Target, a Lin0512 family protein from Thermococci (the sequence may be a single domain): MKVSEWRRYVIEIGMGIDQHGQDPTKAAIKAIKDAITRVCTVGLLELFELDLERDIKAEILIGVPYSQRVNIEKVKEVIPLPCEKVVKIVEGGLKGPGIALKEFGDKTNEILVAIAFITLYVRR

Starting antibody Fv, with VH and VL each numbered sequentially from its first residue: VH: QVQLKESGPGLVAPSQSLSITCTVSGFSFTKLMVSWIRQPPGKGLEWLGVIFRRGYPKYNSAFLSRLSISKDNSKSQVFLKMNSLQTDDTAIYYCVRFRYTGETVWGAGTTVTVSS VL: DVLMTQTPLSLPVSLGDQASISCRSSQSLLLGFIGDLLEWYLQKPGQSPQLLIYKASDRASGVPDRFSGSGSGTDFTLKINRVEAEDLGLYYCFQGLRSPKTFGGGTKLEIK

Every structure and every binding outcome described here is computed; none is an experimental observation.

## Mutant 1

This mutant carries two CDR-H2 substitutions, VH F52→Y and VH Y56→S. Summary for the pair: a predicted setback, and a large one. In the parent sequence, here the starting design, F52 lies against target L50 and D51, while Y56 covers target R54. The model does not place the mutant reliably, so its new contacts cannot be read. Serine is much smaller than tyrosine, and lost cover over target R54 is one possible reason, but the pair is not separated. The parent sequence is unchanged.

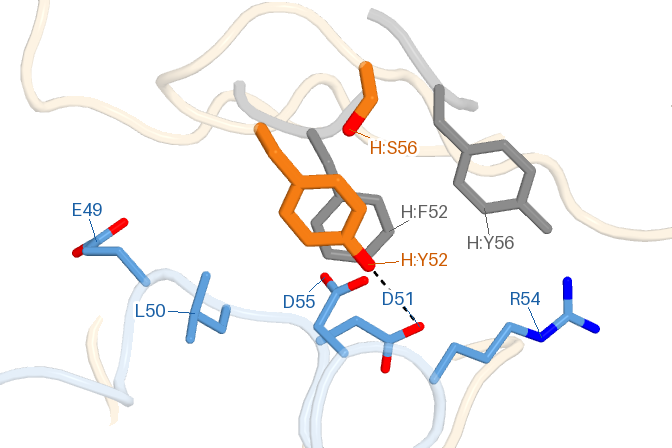
VH F52→Y and Y56→S, with old side chains gray, new ones orange, and target E49, L50, D51, R54 and D55 blue. The close-ups each come from a single predicted structure, whose polar contacts are dashed; some don't hold up in repeat predictions, and the text doesn't count them.

## Mutant 2

Four VH substitutions are combined: M33→R and V34→I in CDR-H1, and R53→T and R54→D in CDR-H2. Predicted binding of the target by this binder deteriorates. M33 gives up its backbone H-bond to target E49, and R33 instead forms a salt bridge with D51. V34 has no steady contact before or after. R53, close to the like charge of target R124, becomes a threonine that only grazes E49. R54 loses its salt bridge with target D55; D54 pairs with target R54 and R123 instead. VH K58 also loses its salt bridge with D51, perhaps because R33 now competes for that acid. The parent sequence stands.

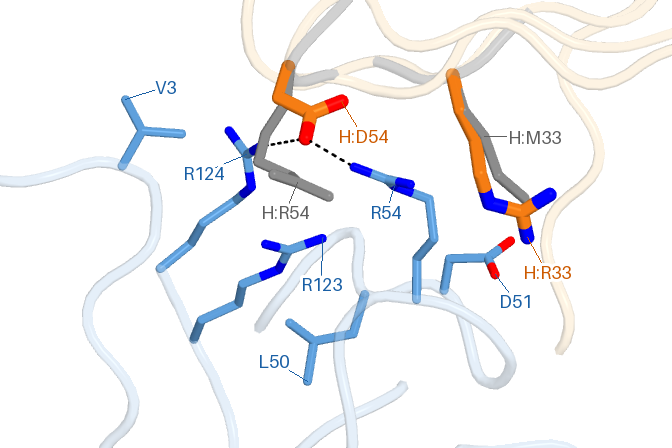
VH M33→R and R54→D, with the old binder laid onto the new pose, near target V3, L50, D51, R54, R123 and R124.

## Mutant 3

The substitutions are VH K58→R in CDR-H2 and VL L31→F in CDR-L1. Together, when placed in the parent sequence, they are predicted to shift binding to the target favorably. R58 keeps the salt bridges that K58 makes with target D51 and E53, and also lies against target R54 despite the like charge. VL L31 has only marginal contact with the target, whereas F31 reaches T41, L45, L52, I56, L81 and P82. The larger aromatic ring probably suits this mostly hydrophobic surface, though the two substitutions are not tested apart. Both are carried forward in the new parent sequence.

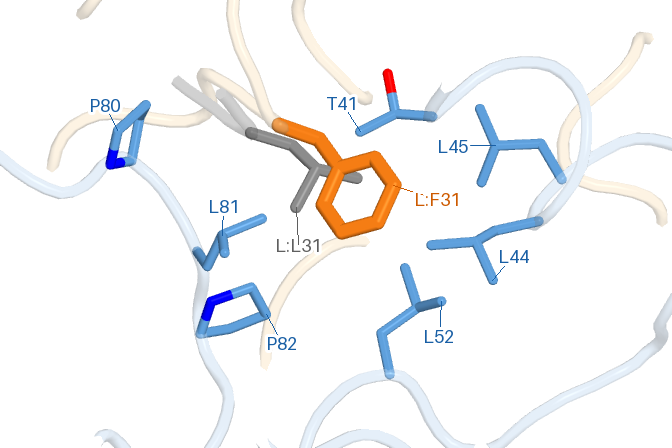
VL L31→F beside target T41, L44, L45, L52, P80, L81 and P82.

## Mutant 4

All four substitutions are in VL: F33→D and G35→V in CDR-L1, L97→Y and S99→T in CDR-L3. Summary for the set: a predicted improvement. D33 stays against target I36 and T37, where F33 was. V35 gains slight contact with T41, V42 and L45. L97 touches only P82; Y97 covers L81 as well and makes a side-chain H-bond to the L81 backbone. T99 retains the backbone H-bond of S99 to E53 and adds one from its side chain. The added polar contacts in CDR-L3 may contribute, but no single substitution can be credited, and the contacts do not show why an acid suits position 33. All four enter the parent sequence.

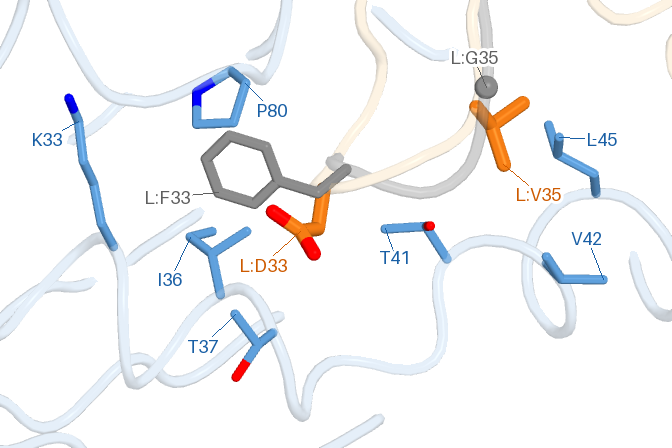
VL F33→D and G35→V near target K33, I36, T37, T41, V42, L45 and P80.

## Mutant 5

Here VH T101→N in CDR-H3 is paired with VL I34→D in CDR-L1. Predicted binding of the target by this binder improves. T101 lies against target L45 and E46; N101 keeps only the E46 contact. VL position 34 has no steady target contact with either residue. Elsewhere, VL K55 gains a salt bridge with target E46, and VL L37 settles against L45. The new charge pair may help, but neither substituted residue makes it, so the direct contacts leave the result largely unexplained. Both substitutions are carried forward.

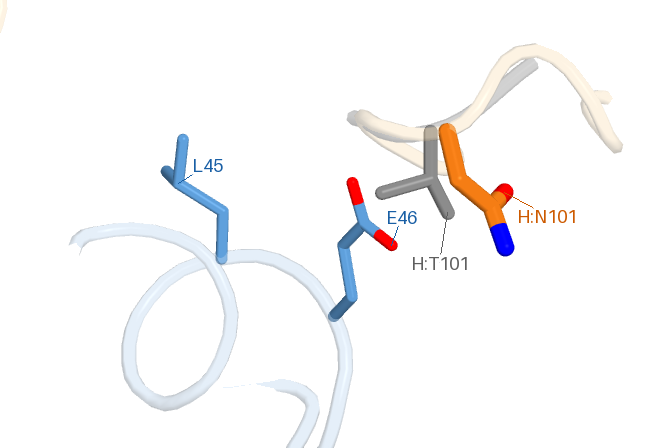
VH T101→N beside target L45 and E46.

## Mutant 6

The substitutions are VH Y100→R and VL T99→N, both in CDR3 loops. Placed in the parent sequence, they are predicted to leave binding to the target where it was. Y100 lies against L45 and L52. R100 keeps both contacts and adds side-chain H-bonds to the backbones of L45 and L50. N99 reproduces both H-bonds of T99 to E53. VH R53 gains a salt bridge with E49, while VH M33 loses its backbone H-bond to the same residue. These gains and losses may roughly cancel. The parent sequence is retained.

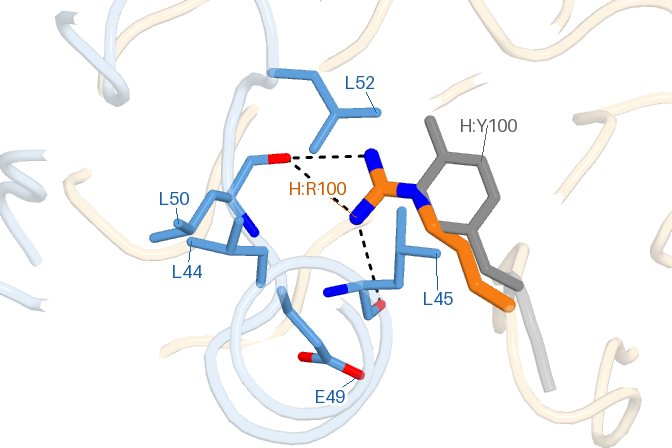
VH Y100→R near target L44, L45, E49, L50 and L52.

## Mutant 7

This mutant combines VH R54→G in CDR-H2 with VL D58→N in CDR-L2. Summary for the pair: a predicted neutral change. VH R54 forms a salt bridge with target D55, lies against R124 and makes a side-chain H-bond to the R124 backbone, but it also sits near the like charge of R123. G54 has no steady target contact. VL position 58 has none before or after. Relief from the repulsion with R123 may offset the lost salt bridge. The parent sequence is retained.

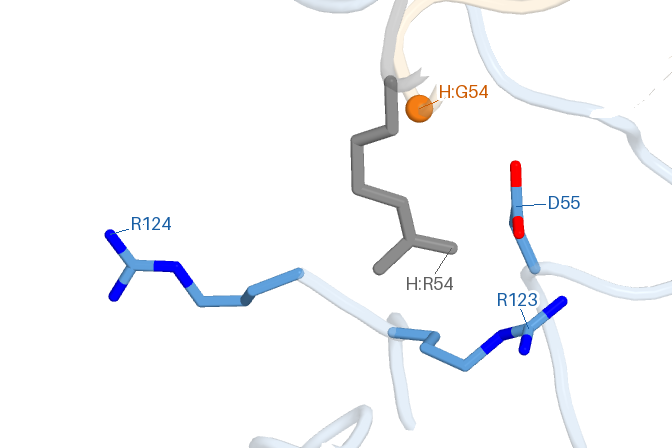
VH R54→G near target D55, R123 and R124.

## Mutant 8

The substitutions are VH N101→H in CDR-H3 and VL T99→G in CDR-L3. Predicted binding of the target by this binder deteriorates. H101 remains against target E46, as N101 was. G99 keeps the backbone H-bond to E53 but, lacking a side chain, loses the second one. VH M33 also loses its backbone H-bond to E49, while VH R53 and Y100 gain side-chain H-bonds to the backbones of F48 and L50. The missing polar group at VL 99 may contribute, but the contacts do not settle the matter. The parent sequence stands.

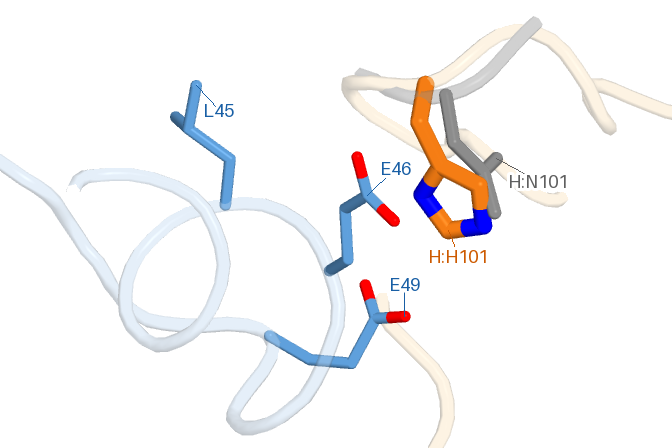
VH N101→H near target L45, E46 and E49.

## Mutant 9

VH R53→I in CDR-H2 is combined with VL G96→L in CDR-L3. Placed in the parent sequence, the pair is predicted to leave binding to the target where it was. R53 has only slight contact with F48 and E49, and I53 rests more firmly against E49. VL 96 meets L52 marginally with either residue. VH R54 gains an H-bond to target S4, while VL T99 loses its side-chain H-bond to E53. Because R53 contributes little contact in the parent, its replacement may cost little. Neither substitution is carried forward.

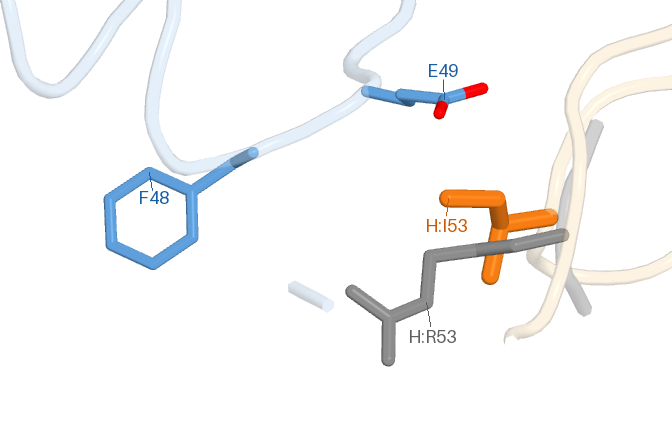
VH R53→I beside target F48 and E49.

## Mutant 10

Four substitutions are made: VH F52→Y and R58→T in CDR-H2, VL L37→F in CDR-L1, and VL Y97→T in CDR-L3. Summary for the set: a predicted setback, and a large one. Y52 keeps the contacts of F52 with L50 and D51, and F37 adds L52 to the L45 contact of L37. By contrast, T58 loses both salt bridges, with D51 and E53, and retains only an H-bond to target R54. T97 loses the contact with L81 and the H-bond to its backbone. The missing positive charge at VH 58 is a plausible cause, with the loss at VL 97 a possible contributor. The parent sequence is unchanged.

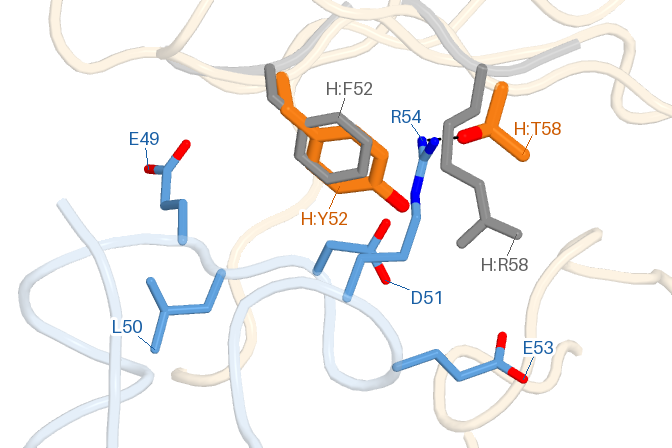
VH F52→Y and R58→T near target E49, L50, D51, E53 and R54.

## Mutant 11

Both substitutions are in CDR-L1: VL F31→V and VL L37→I. Predicted binding of the target by this binder deteriorates. F31 spans T41, L44, L45, L52, L81 and P82, whereas V31 makes only marginal contact with T41, P80, L81 and P82. I37 stays against L45, as L37 did. VL Y97 also loses its H-bond to the L81 backbone. Valine is probably too small to fill the space of the phenylalanine ring, although L37→I is not excluded as a contributor. The parent sequence stands.

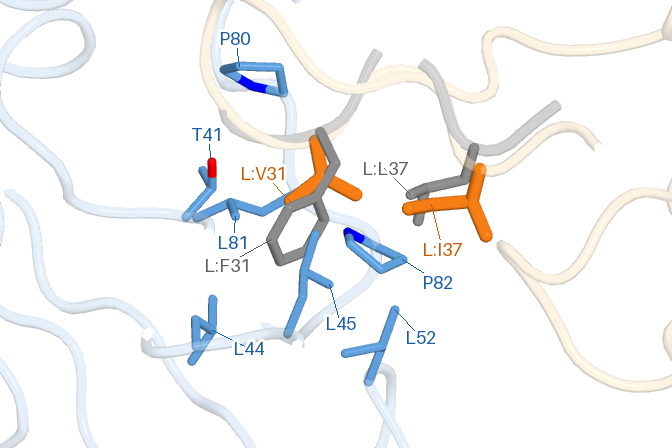
VL F31→V and L37→I near target T41, L44, L45, L52, P80, L81 and P82.

## Mutant 12

This mutant pairs VH R54→L in CDR-H2 with VL F31→L in CDR-L1. Placed in the parent sequence, they are predicted to shift binding to the target unfavorably. L54 still lies against R123 and R124 but has no charge to pair with D55. L31 keeps T41, L45, L81 and P82 but loses L44 and L52. Since R54→G in mutant 7 is predicted to be neutral, the smaller side chain at VL 31 is the likelier cause, though this pair does not prove it. The parent sequence is retained.

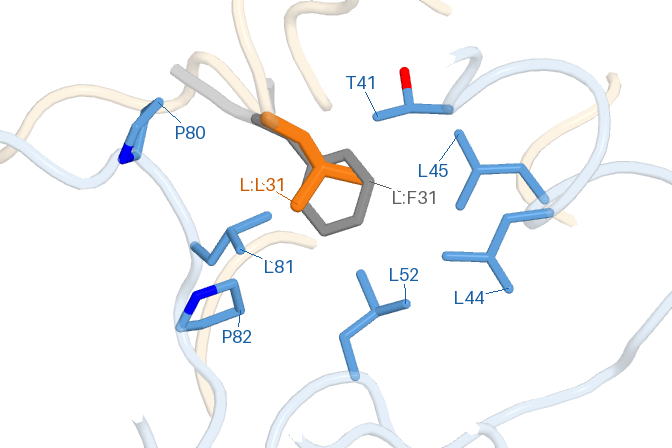
VL F31→L near target T41, L44, L45, L52, P80, L81 and P82.

## Mutant 13

Two CDR-H2 substitutions are combined, VH R54→W and VH R58→Y. Summary for the pair: a predicted setback, and a large one. The binder shifts on the target. W54 now lies against L45, P80 and P82, and Y58 meets T37, so the salt bridges to D55, D51 and E53 are gone. VH F52 also loses L50, and VL L30 loses P80. Removing two positive charges from an acidic patch may destabilize the original placement, but the two effects are not separated. The parent sequence is unchanged.

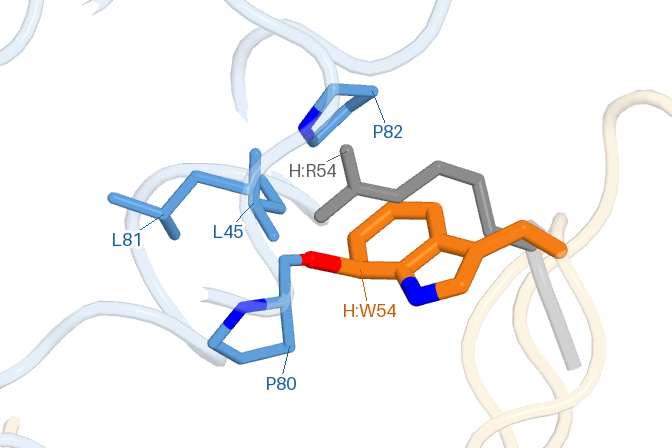
VH R54→W, with the old binder laid onto the new pose, near target L45, P80, L81 and P82.

## Mutant 14

The substitutions are VH F52→L, R53→K and R54→Y in CDR-H2, and VL G32→S in CDR-L1. Predicted binding of the target by this binder deteriorates. L52 keeps D51 but loses L50. K53 gains an H-bond to the E49 backbone and lies against R124. Y54 replaces the salt bridge to D55 with H-bonds to D55 and R123. S32 loses the backbone-to-backbone H-bond that G32 makes with P80. Loss of that H-bond and of hydrophobic cover at L50 may both matter, but the four changes cannot be ranked. The parent sequence stands.

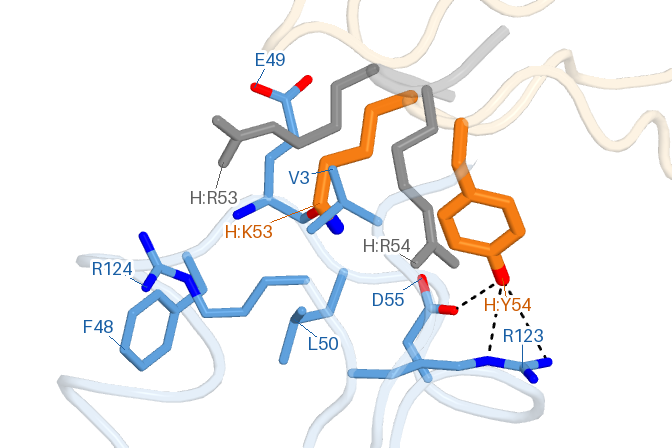
VH R53→K and R54→Y near target V3, F48, E49, L50, D55, R123 and R124.

## Mutant 15

VH F52→Y in CDR-H2 is combined with VH R97→N in CDR-H3. Placed in the parent sequence, the pair is predicted to leave binding to the target where it was. Y52 keeps the contacts with L50 and D51. N97 loses the salt bridge of R97 with E49 and only grazes that residue. VH R99 also loses its H-bond to the E46 backbone, but its own salt bridge with E49 remains, which may explain the tolerance. Neither substitution is carried forward.

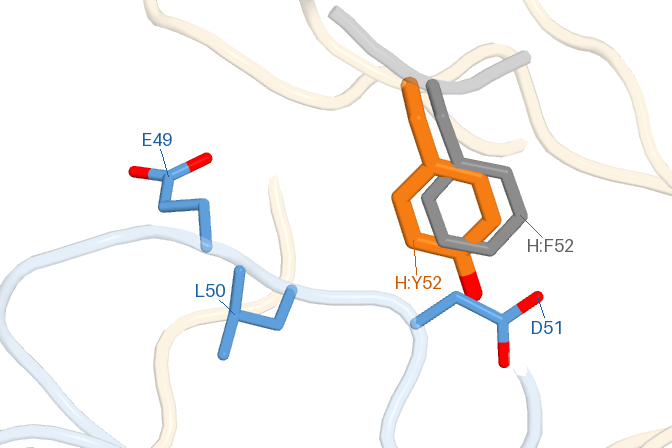
VH F52→Y near target E49, L50 and D51.

## Overall best design

The best design is mutant 5, predicted to bind far better than the starting design. It carries VH K58→R and T101→N, and VL L31→F, F33→D, I34→D, G35→V, L97→Y and S99→T.

Final sequence, VH and VL: VH: QVQLKESGPGLVAPSQSLSITCTVSGFSFTKLMVSWIRQPPGKGLEWLGVIFRRGYPRYNSAFLSRLSISKDNSKSQVFLKMNSLQTDDTAIYYCVRFRYNGETVWGAGTTVTVSS VL: DVLMTQTPLSLPVSLGDQASISCRSSQSLLFGDDVDLLEWYLQKPGQSPQLLIYKASDRASGVPDRFSGSGSGTDFTLKINRVEAEDLGLYYCFQGYRTPKTFGGGTKLEIK

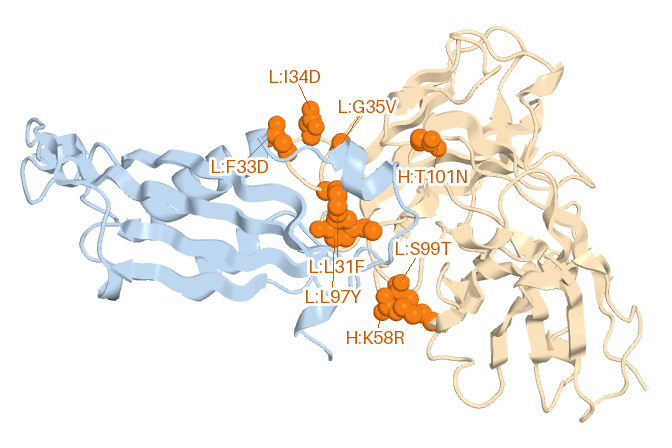
The whole final complex, with the target pale blue, the binder pale orange, and side chains that differ from the start shown as orange spheres.

## What this target wants from a binder

The predictions favor a positively charged VH facing the acidic stretch E49, D51, E53 and D55. VH 58 is the clearest case: lysine and arginine both pair with D51 and E53, while threonine and tyrosine occur only in mutants with large predicted losses, always alongside other changes. VH R97 and R99 share E49, and R97 appears dispensable while R99 remains. VH R54 also seems dispensable, since glycine is tolerated; aspartate, leucine, tryptophan and tyrosine appear there only in weaker combinations.

VL should supply a large aromatic side chain at 31 for the surface formed by T41, L44, L45, L52, L81 and P82. Valine and leucine both accompany predicted losses. Tyrosine at VL 97 suits L81 and P82, and a small polar side chain at VL 99, threonine or asparagine, suits E53. At VH 52, an aromatic residue keeps contact with L50 and D51, and tyrosine can stand in for phenylalanine.

The predictions advise against removing the positive charge at VH 58, shrinking VL F31, or placing an acid at VH 54. Replacing VL G32 or stripping the side chain from VL 99 also looks risky, with less certainty because those changes are never tested alone.